Target, a hemerythrin-like domain-containing protein from Rubricoccus marinus: MRGGMGEDMDTIHALLADHQAIERRVVDRSDGVETWTESDDPEVAARIREHVRQMDARLEDGRPIRRWDPLFAEIFEHADAITMEIEDTERGVRVVETSNDPYVVRLIQQHAHRAVSEFVDRGMDRAHEPTPLPEGY

Starting binder, a nanobody (VHH): QVQLQESGGGLVQPGGSLRLSCAASGSNVIIYYMGWYRQAPGKQRELVAAISSSGSTNYADSVKGRFTISRDNAKNTVYLQMNSLKPEDTAVYYCTAGDGSTWQFYWGQGTQVTVSS

This is the structural model for those sequences.
Amino acid sequence: MRGGMGEDMDTIHALLADHQAIERRVVDRSDGVETWTESDDPEVAARIREHVRQMDARLEDGRPIRRWDPLFAEIFEHADAITMEIEDTERGVRVVETSNDPYVVRLIQQHAHRAVSEFVDRGMDRAHEPTPLPEGY
Amino acid sequence: QVQLQESGGGLVQPGGSLRLSCAASGSNVIIYYMGWYRQAPGKQRELVAAISSSGSTNYADSVKGRFTISRDNAKNTVYLQMNSLKPEDTAVYYCTAGDGSTWQFYWGQGTQVTVSS
């Protein structure tokens, strides 16, 4: 089935190629994070929605990505403790990620700020760099 | 783990053509994404063309209609046909690929393309 690794990888690569068309806002919560990831380009907006749902499915199924990246490896070890709520917007997606475990909240916030926001800012050049675990984690 | 080998660069006059090739190799390699970026002196590396495992393509506006990306999945090889070359196309061209088994992105060593009379 083509909905597995290959399709998810193609979507990630397309977004990294178009990273300059992506706008992002991150708001920390005491229990997680709320994010908006959006674009004025309808094709980019559609890929953002698709990507977020691909990652939600992987988190639910325990199918990790970027296992070589310390932050991503640790997130997938705690997948059961993460709740993701996804809402489409006209220009992309709003996501609320939460956890009852305060250590997992730190992983969620680190991911939003030090991984995804940096991928949006720097594109492919950032993608090959690891993401550190939160300080003191 | 994944090695990318570019070939086909060189010196060409304006209006000329070049064909770049990039072969990916490594044990248990499944390559889902392949593409070409370029970097001119003093500039940031920029996308030229990319092709997904399903064959969907993406091109920088500056090369649309002049460059064509294609791939041979059996050989894990991507090609960039560059027609109607201009001096502003002068750069080091880098192959890139995404490895499905590790979700790692790789860069080649680069091949120089010089468009000059």

The site was largely helical. It included the target's Met5 to Gln20 stretch and the region around Met124, along with a loop running from Pro64 to Trp68. The nanobody's CDR3 placed Trp103 among the target's Met9, Ile12 and Ile65, and Phe105 against His13, Leu16 and Met124. CDR1 and CDR2 met the helix around Met9 and Asp10, with framework residues adding further packing. Nanobody residues are numbered sequentially along the chain.

Every structure and outcome here was predicted by computation, and none was measured.

## Design 1: Gln104Arg

The binder's Gln104, in CDR3, lay against the target's Trp68. With arginine there, the design ranked better than the start and became the running best. Arg104 still packed on Trp68, although the binder lost Thr102's backbone hydrogen bond to that residue and Trp103's contact with Met5. A long, positively charged side chain can lie favorably along an aromatic ring, which may explain the gain.

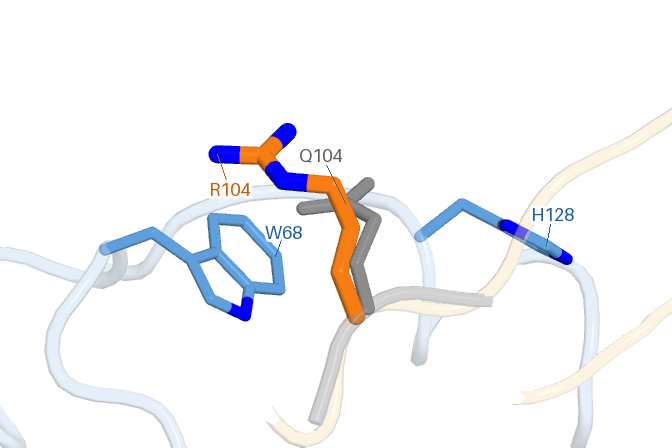
Gln104Arg beside the target's Trp68 and His128, with the old side chain in gray, the new one in orange and target residues in blue. Throughout, dashed lines are the polar contacts of just the one model drawn; some don't hold up in repeat predictions, and the text doesn't count them.

## Design 2: Tyr106His

Tyr106, in the binder's CDR3, had no lasting contact with the target. The histidine variant ranked far worse, and no reliable binding pose was predicted. Contacts do not explain this, but the tyrosine may have supported the shape of its loop.

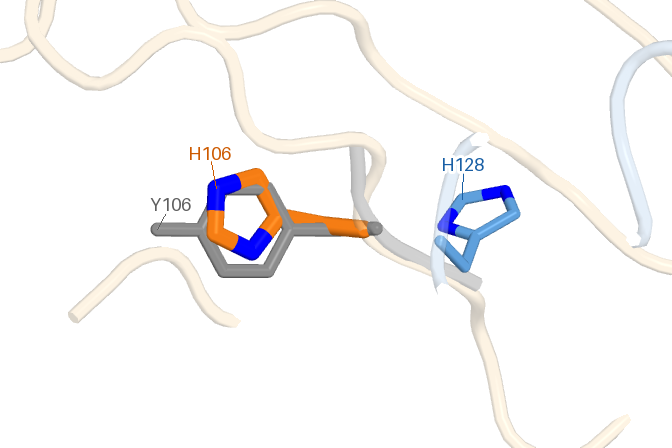
Tyr106His overlaid on the earlier pose, near the target's His128.

## Design 3: Tyr32Asn/Gly98Val/Asp99Glu

In CDR1, Tyr32 rested on the target's Met5, Gly6 and Met9, while Gly98 and Asp99 in CDR3 only grazed Met9. Changing all three gave a design that ranked far worse and could not be placed confidently on the target. Losing the ring or crowding the loop could have contributed, but no single mutation could be blamed.

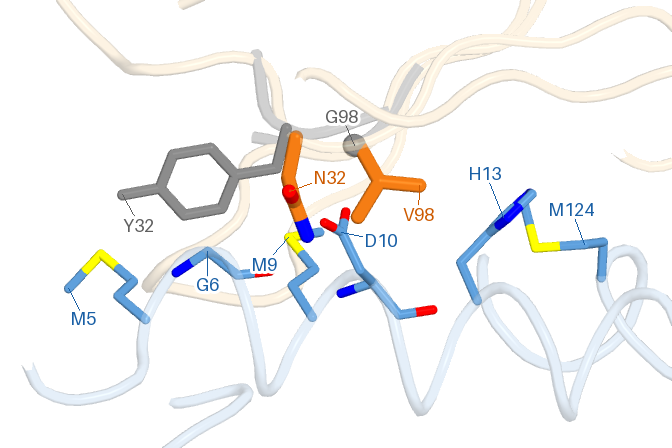
Tyr32Asn and Gly98Val overlaid on the earlier pose, with target residues including Met5, Gly6, Met9 and His13.

## Design 4: Tyr32His

This mutation replaced only the binder's Tyr32, the ring on the target's Met5, Gly6 and Met9. It ranked better and joined Arg104 in the running best.

His32 packed on Gly6, Met9 and Asp10, and formed hydrogen bonds to Asp10 and the Gly6 backbone. Elsewhere, Thr102 regained its bond to Trp68, while Trp103 lost touch with Arg58 and Arg66. The smaller ring probably helped here by reaching polar partners while still covering Met9.

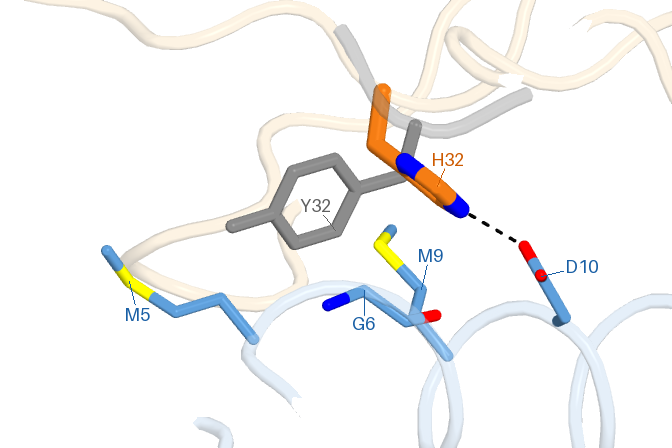
Tyr32His with the target's Met5, Gly6, Met9 and Asp10.

## Design 5: Asp99Lys

The binder's Asp99 hardly reached the target's Met9. Reversing its charge made the design rank far worse, with no dependable pose. So little contact was at stake that an effect on CDR3 itself seemed the likelier cause.

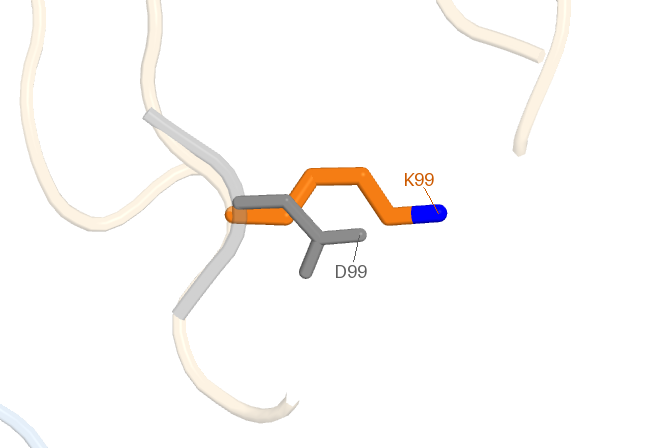
Asp99Lys overlaid on the earlier pose, with no target residue close enough to draw.

## Design 6: Tyr33Trp

Tyr33, in CDR1, packed against the target's Asp10 and His13. The tryptophan design ranked far worse, and its position on the target was uncertain. The larger double ring may not have fitted against this face of the helix.

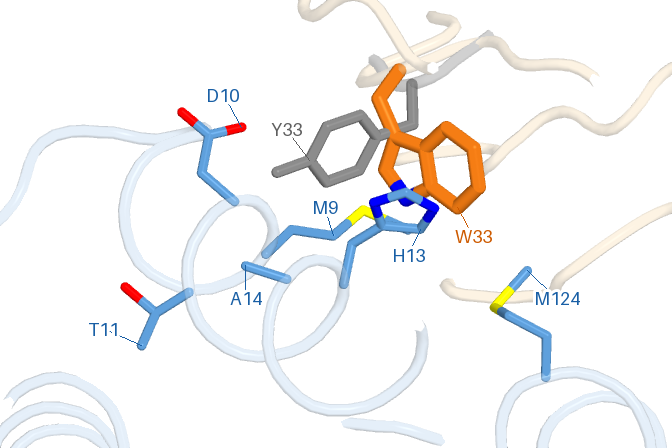
Tyr33Trp overlaid on the earlier pose, with target residues including Asp10, His13 and Ala14.

## Design 7: Asp99Glu

Here the binder's Asp99, at the fringe of the target's Met9, kept its charge and gained a methylene group. The result ranked far worse. Glu99 brushed Met9 just as aspartate had, so contacts offered no explanation. Negative charge alone was evidently not enough in this setting.

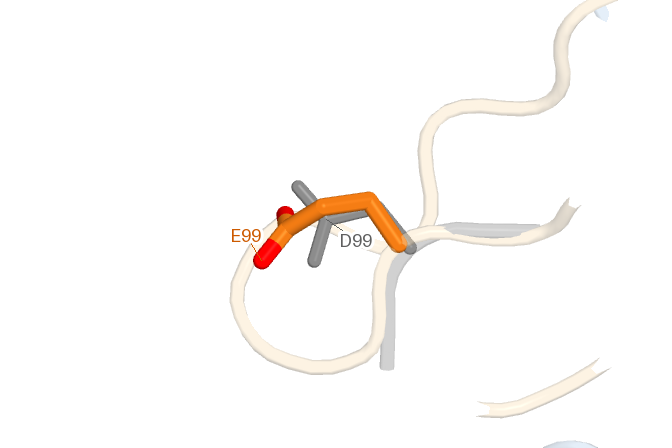
Asp99Glu, with no target residue near enough to appear.

## Design 8: Gly98Leu

With no side chain, the binder's Gly98 made only glancing contact with the target's Met9. Leucine in its place ranked worse.

Leu98 did pack on Met9, and the binder gained contacts with Arg66 and His128. However, Thr102 lost its backbone hydrogen bonds to Arg66 and Trp68, and Trp103 left Met55. The added bulk may have shifted CDR3, buying local packing at the expense of its hold on the target's loop.

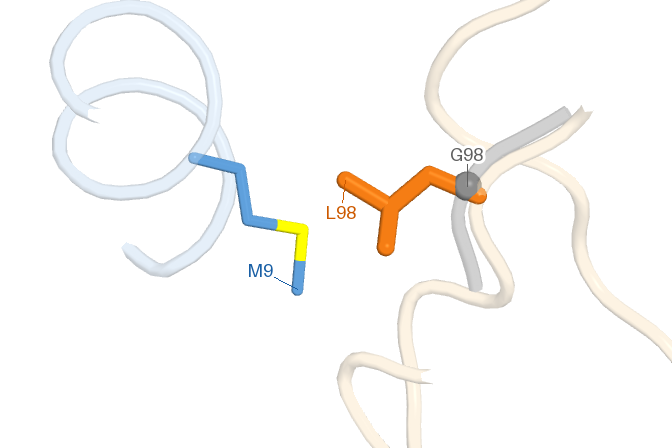
Gly98Leu next to the target's Met9.

## Design 9: Asp99Thr

Threonine, neutral and branched, replaced the binder's Asp99 and its marginal contact with the target's Met9. This design ranked far worse and yielded no trustworthy pose. Three chemically different single mutations had now fared badly here, suggesting that aspartate helped organize this version of the loop.

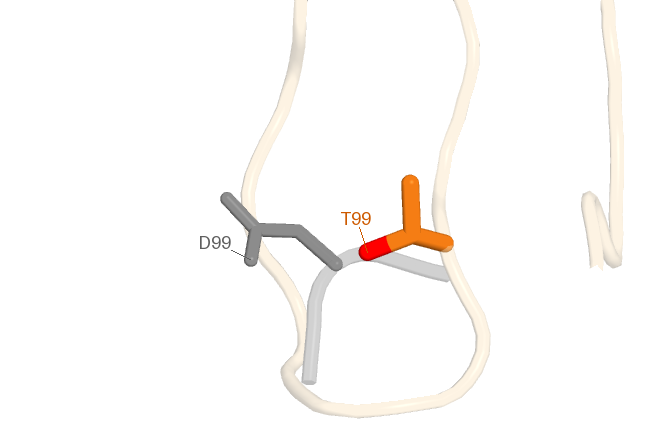
Asp99Thr, with no target residue within drawing range.

## Design 10: His32Asp/Gly98Ser/Asp99Glu

The binder's His32 had packed on the target's Gly6, Met9 and Asp10 and hydrogen-bonded to Gly6 and Asp10, whereas Gly98 and Asp99 just skimmed Met9. Together, the mutations ranked better, and all three entered the running best.

Asp32 gave up the histidine's bonds and scarcely touched Met5, and Glu99 stayed at the edge of Met9. Ser98 packed on Met9 and hydrogen-bonded to His13. The binder's Thr96 now met Met124, and Phe105 traded Met9 for His13 and His128.

Serine plausibly offered a polar contact without leucine's bulk, but its contribution was not isolated. Asp99Glu had been harmful alone, so its partners apparently offset or changed its effect. A mutation's value can depend on the sequence around it.

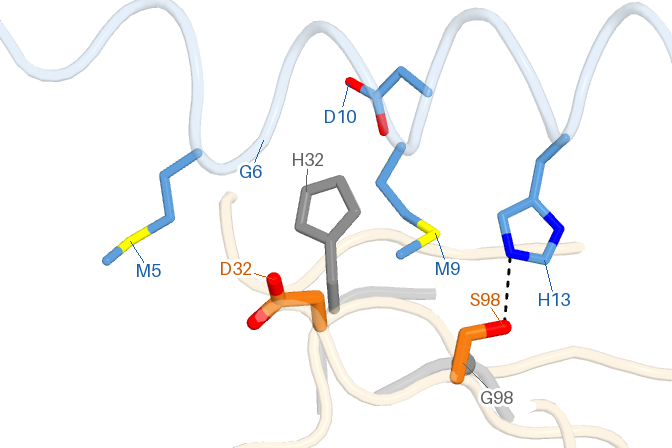
His32Asp and Gly98Ser with the target's Met5, Gly6, Met9, Asp10 and His13.

## Design 11: Ala50Gly

Ala50, in the binder's CDR2, made no consistent contact with the target. Removing its methyl group produced a design that ranked better, and Gly50 was carried forward. Glycine made no steady contact either, but the binder's Asp32 now packed on Met9. The benefit was presumably indirect, perhaps from extra room for neighboring residues to settle.

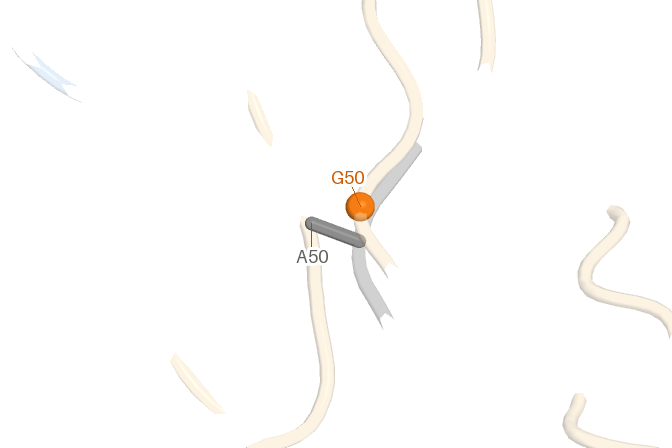
Ala50Gly, with no target residue close enough to be shown.

## Design 12: Phe105Ser

The binder's Phe105 sat among the target's His13, Leu16, Met124, Ala127 and His128. With serine, the design ranked far worse and no convincing pose emerged. A small polar side chain probably could not fill this largely hydrophobic patch, where the ring had bridged two distant parts of the target's sequence.

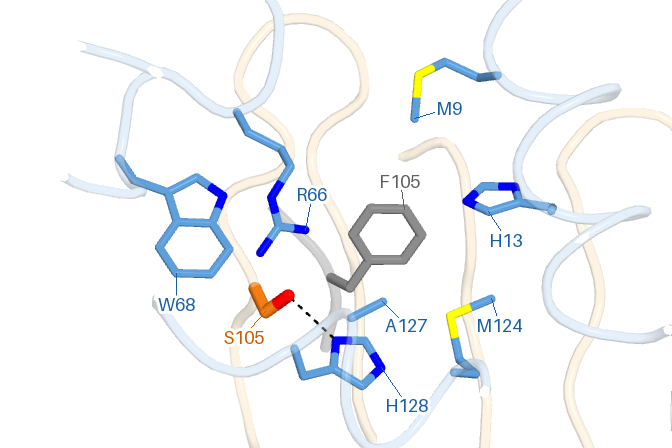
Phe105Ser overlaid on the earlier pose, with target residues including His13, Met124, Ala127 and His128.

## Design 13: Trp103Phe

Trp103 in CDR3 packed on the target's Asp8, Met9, Ile12, Met55, Ile65 and Arg66, with a backbone hydrogen bond to Trp68. Phenylalanine ranked far worse.

Phe103 kept that bond and most of the packing, exchanging Met55 for Met5 and Arg58, while the binder's Trp107 gained a hydrogen bond to His128. The smaller ring likely filled the pocket less completely. Touching similar residues does not guarantee an equally good fit.

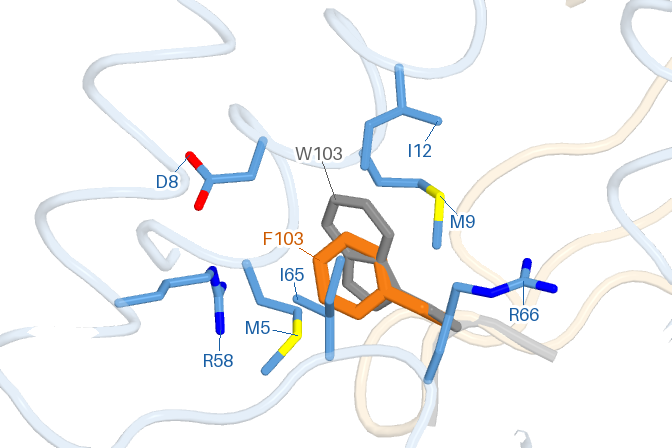
Trp103Phe with target residues including Asp8, Met9, Ile12, Ile65 and Arg66.

## Design 14: Asp32Asn

The binder's Asp32 lay against the target's Met9. Its neutral counterpart, asparagine, ranked worse. Asn32 lost that packing and only brushed Met5 and Gly6. Tyrosine and histidine had also reached Met9, so this contact may have mattered, although why asparagine missed it was unclear.

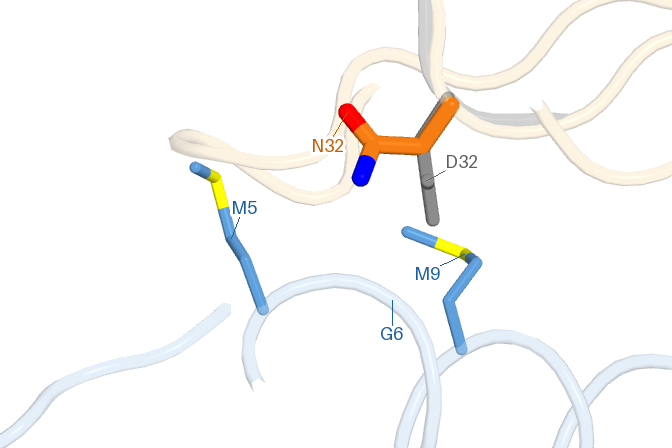
Asp32Asn near the target's Met5, Gly6 and Met9.

## Design 15: Ser56Arg

Ser56, in CDR2, had no stable partner on the target. The arginine design ranked about the same, and the mutation was not kept. Arg56 formed a salt bridge with the target's Asp10, but the cost of desolvating and ordering a long side chain may have cancelled the benefit.

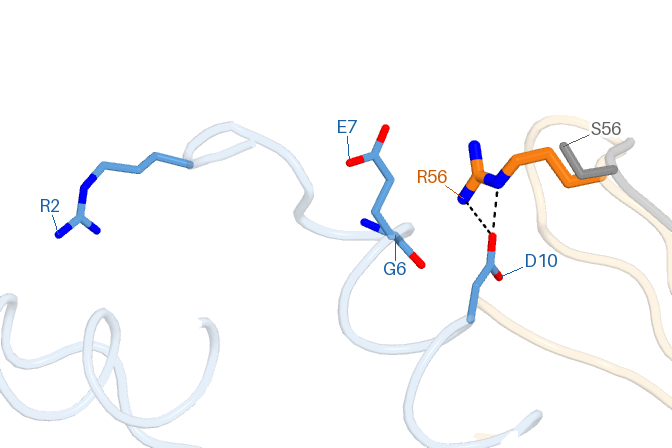
Ser56Arg with the target's Arg2, Gly6, Glu7 and Asp10.

## The overall best and what the target favors

Design 11 was the overall best, carrying Tyr32Asp/Ala50Gly/Gly98Ser/Asp99Glu/Gln104Arg. It ranked far better than the start and had a confidently predicted interface.

Final sequence: QVQLQESGGGLVQPGGSLRLSCAASGSNVIIDYMGWYRQAPGKQRELVAGISSSGSTNYADSVKGRFTISRDNAKNTVYLQMNSLKPEDTAVYYCTASEGSTWRFYWGQGTQVTVSS

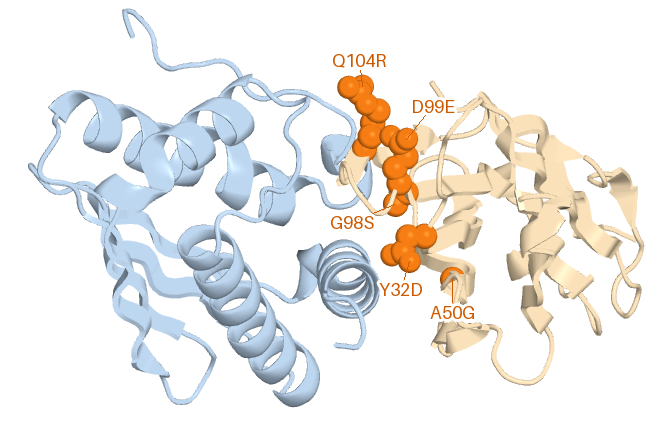
The whole final complex, with the target in pale blue, the binder in pale orange and side chains that differ from the start as orange spheres.

The predictions favored an interface built on two aromatic residues of CDR3: tryptophan at 103 in the pocket lined by the target's Met9, Ile12, Met55 and Ile65, and phenylalanine at 105 against His13, Leu16 and Met124. Between them, arginine at 104 suited the target's Trp68, while the binder's Thr102 held the same target loop through backbone hydrogen bonds.

Along the helix, the favored binder had Tyr33 against the target's His13, a small polar serine at 98 within hydrogen-bonding reach of it, and a residue at 32 that reached Met9. Framework residues completed the modelled interface, with Tyr37 and Trp107 on the target's Met124, Leu47 on Ala17, Gln44 bonded to Gln20 and Arg45 paired with Asp125.

The predictions argued against shrinking the binder's side chains at 103 or 105, enlarging Tyr33 or placing bulky hydrophobic residues at 98, and an extra salt bridge from 56 brought no gain. Positions with little target contact also mattered. Glycine was preferred to alanine at 50 and tyrosine to histidine at 106, while Asp99 was best left alone unless it became glutamate alongside Asp32 and Ser98.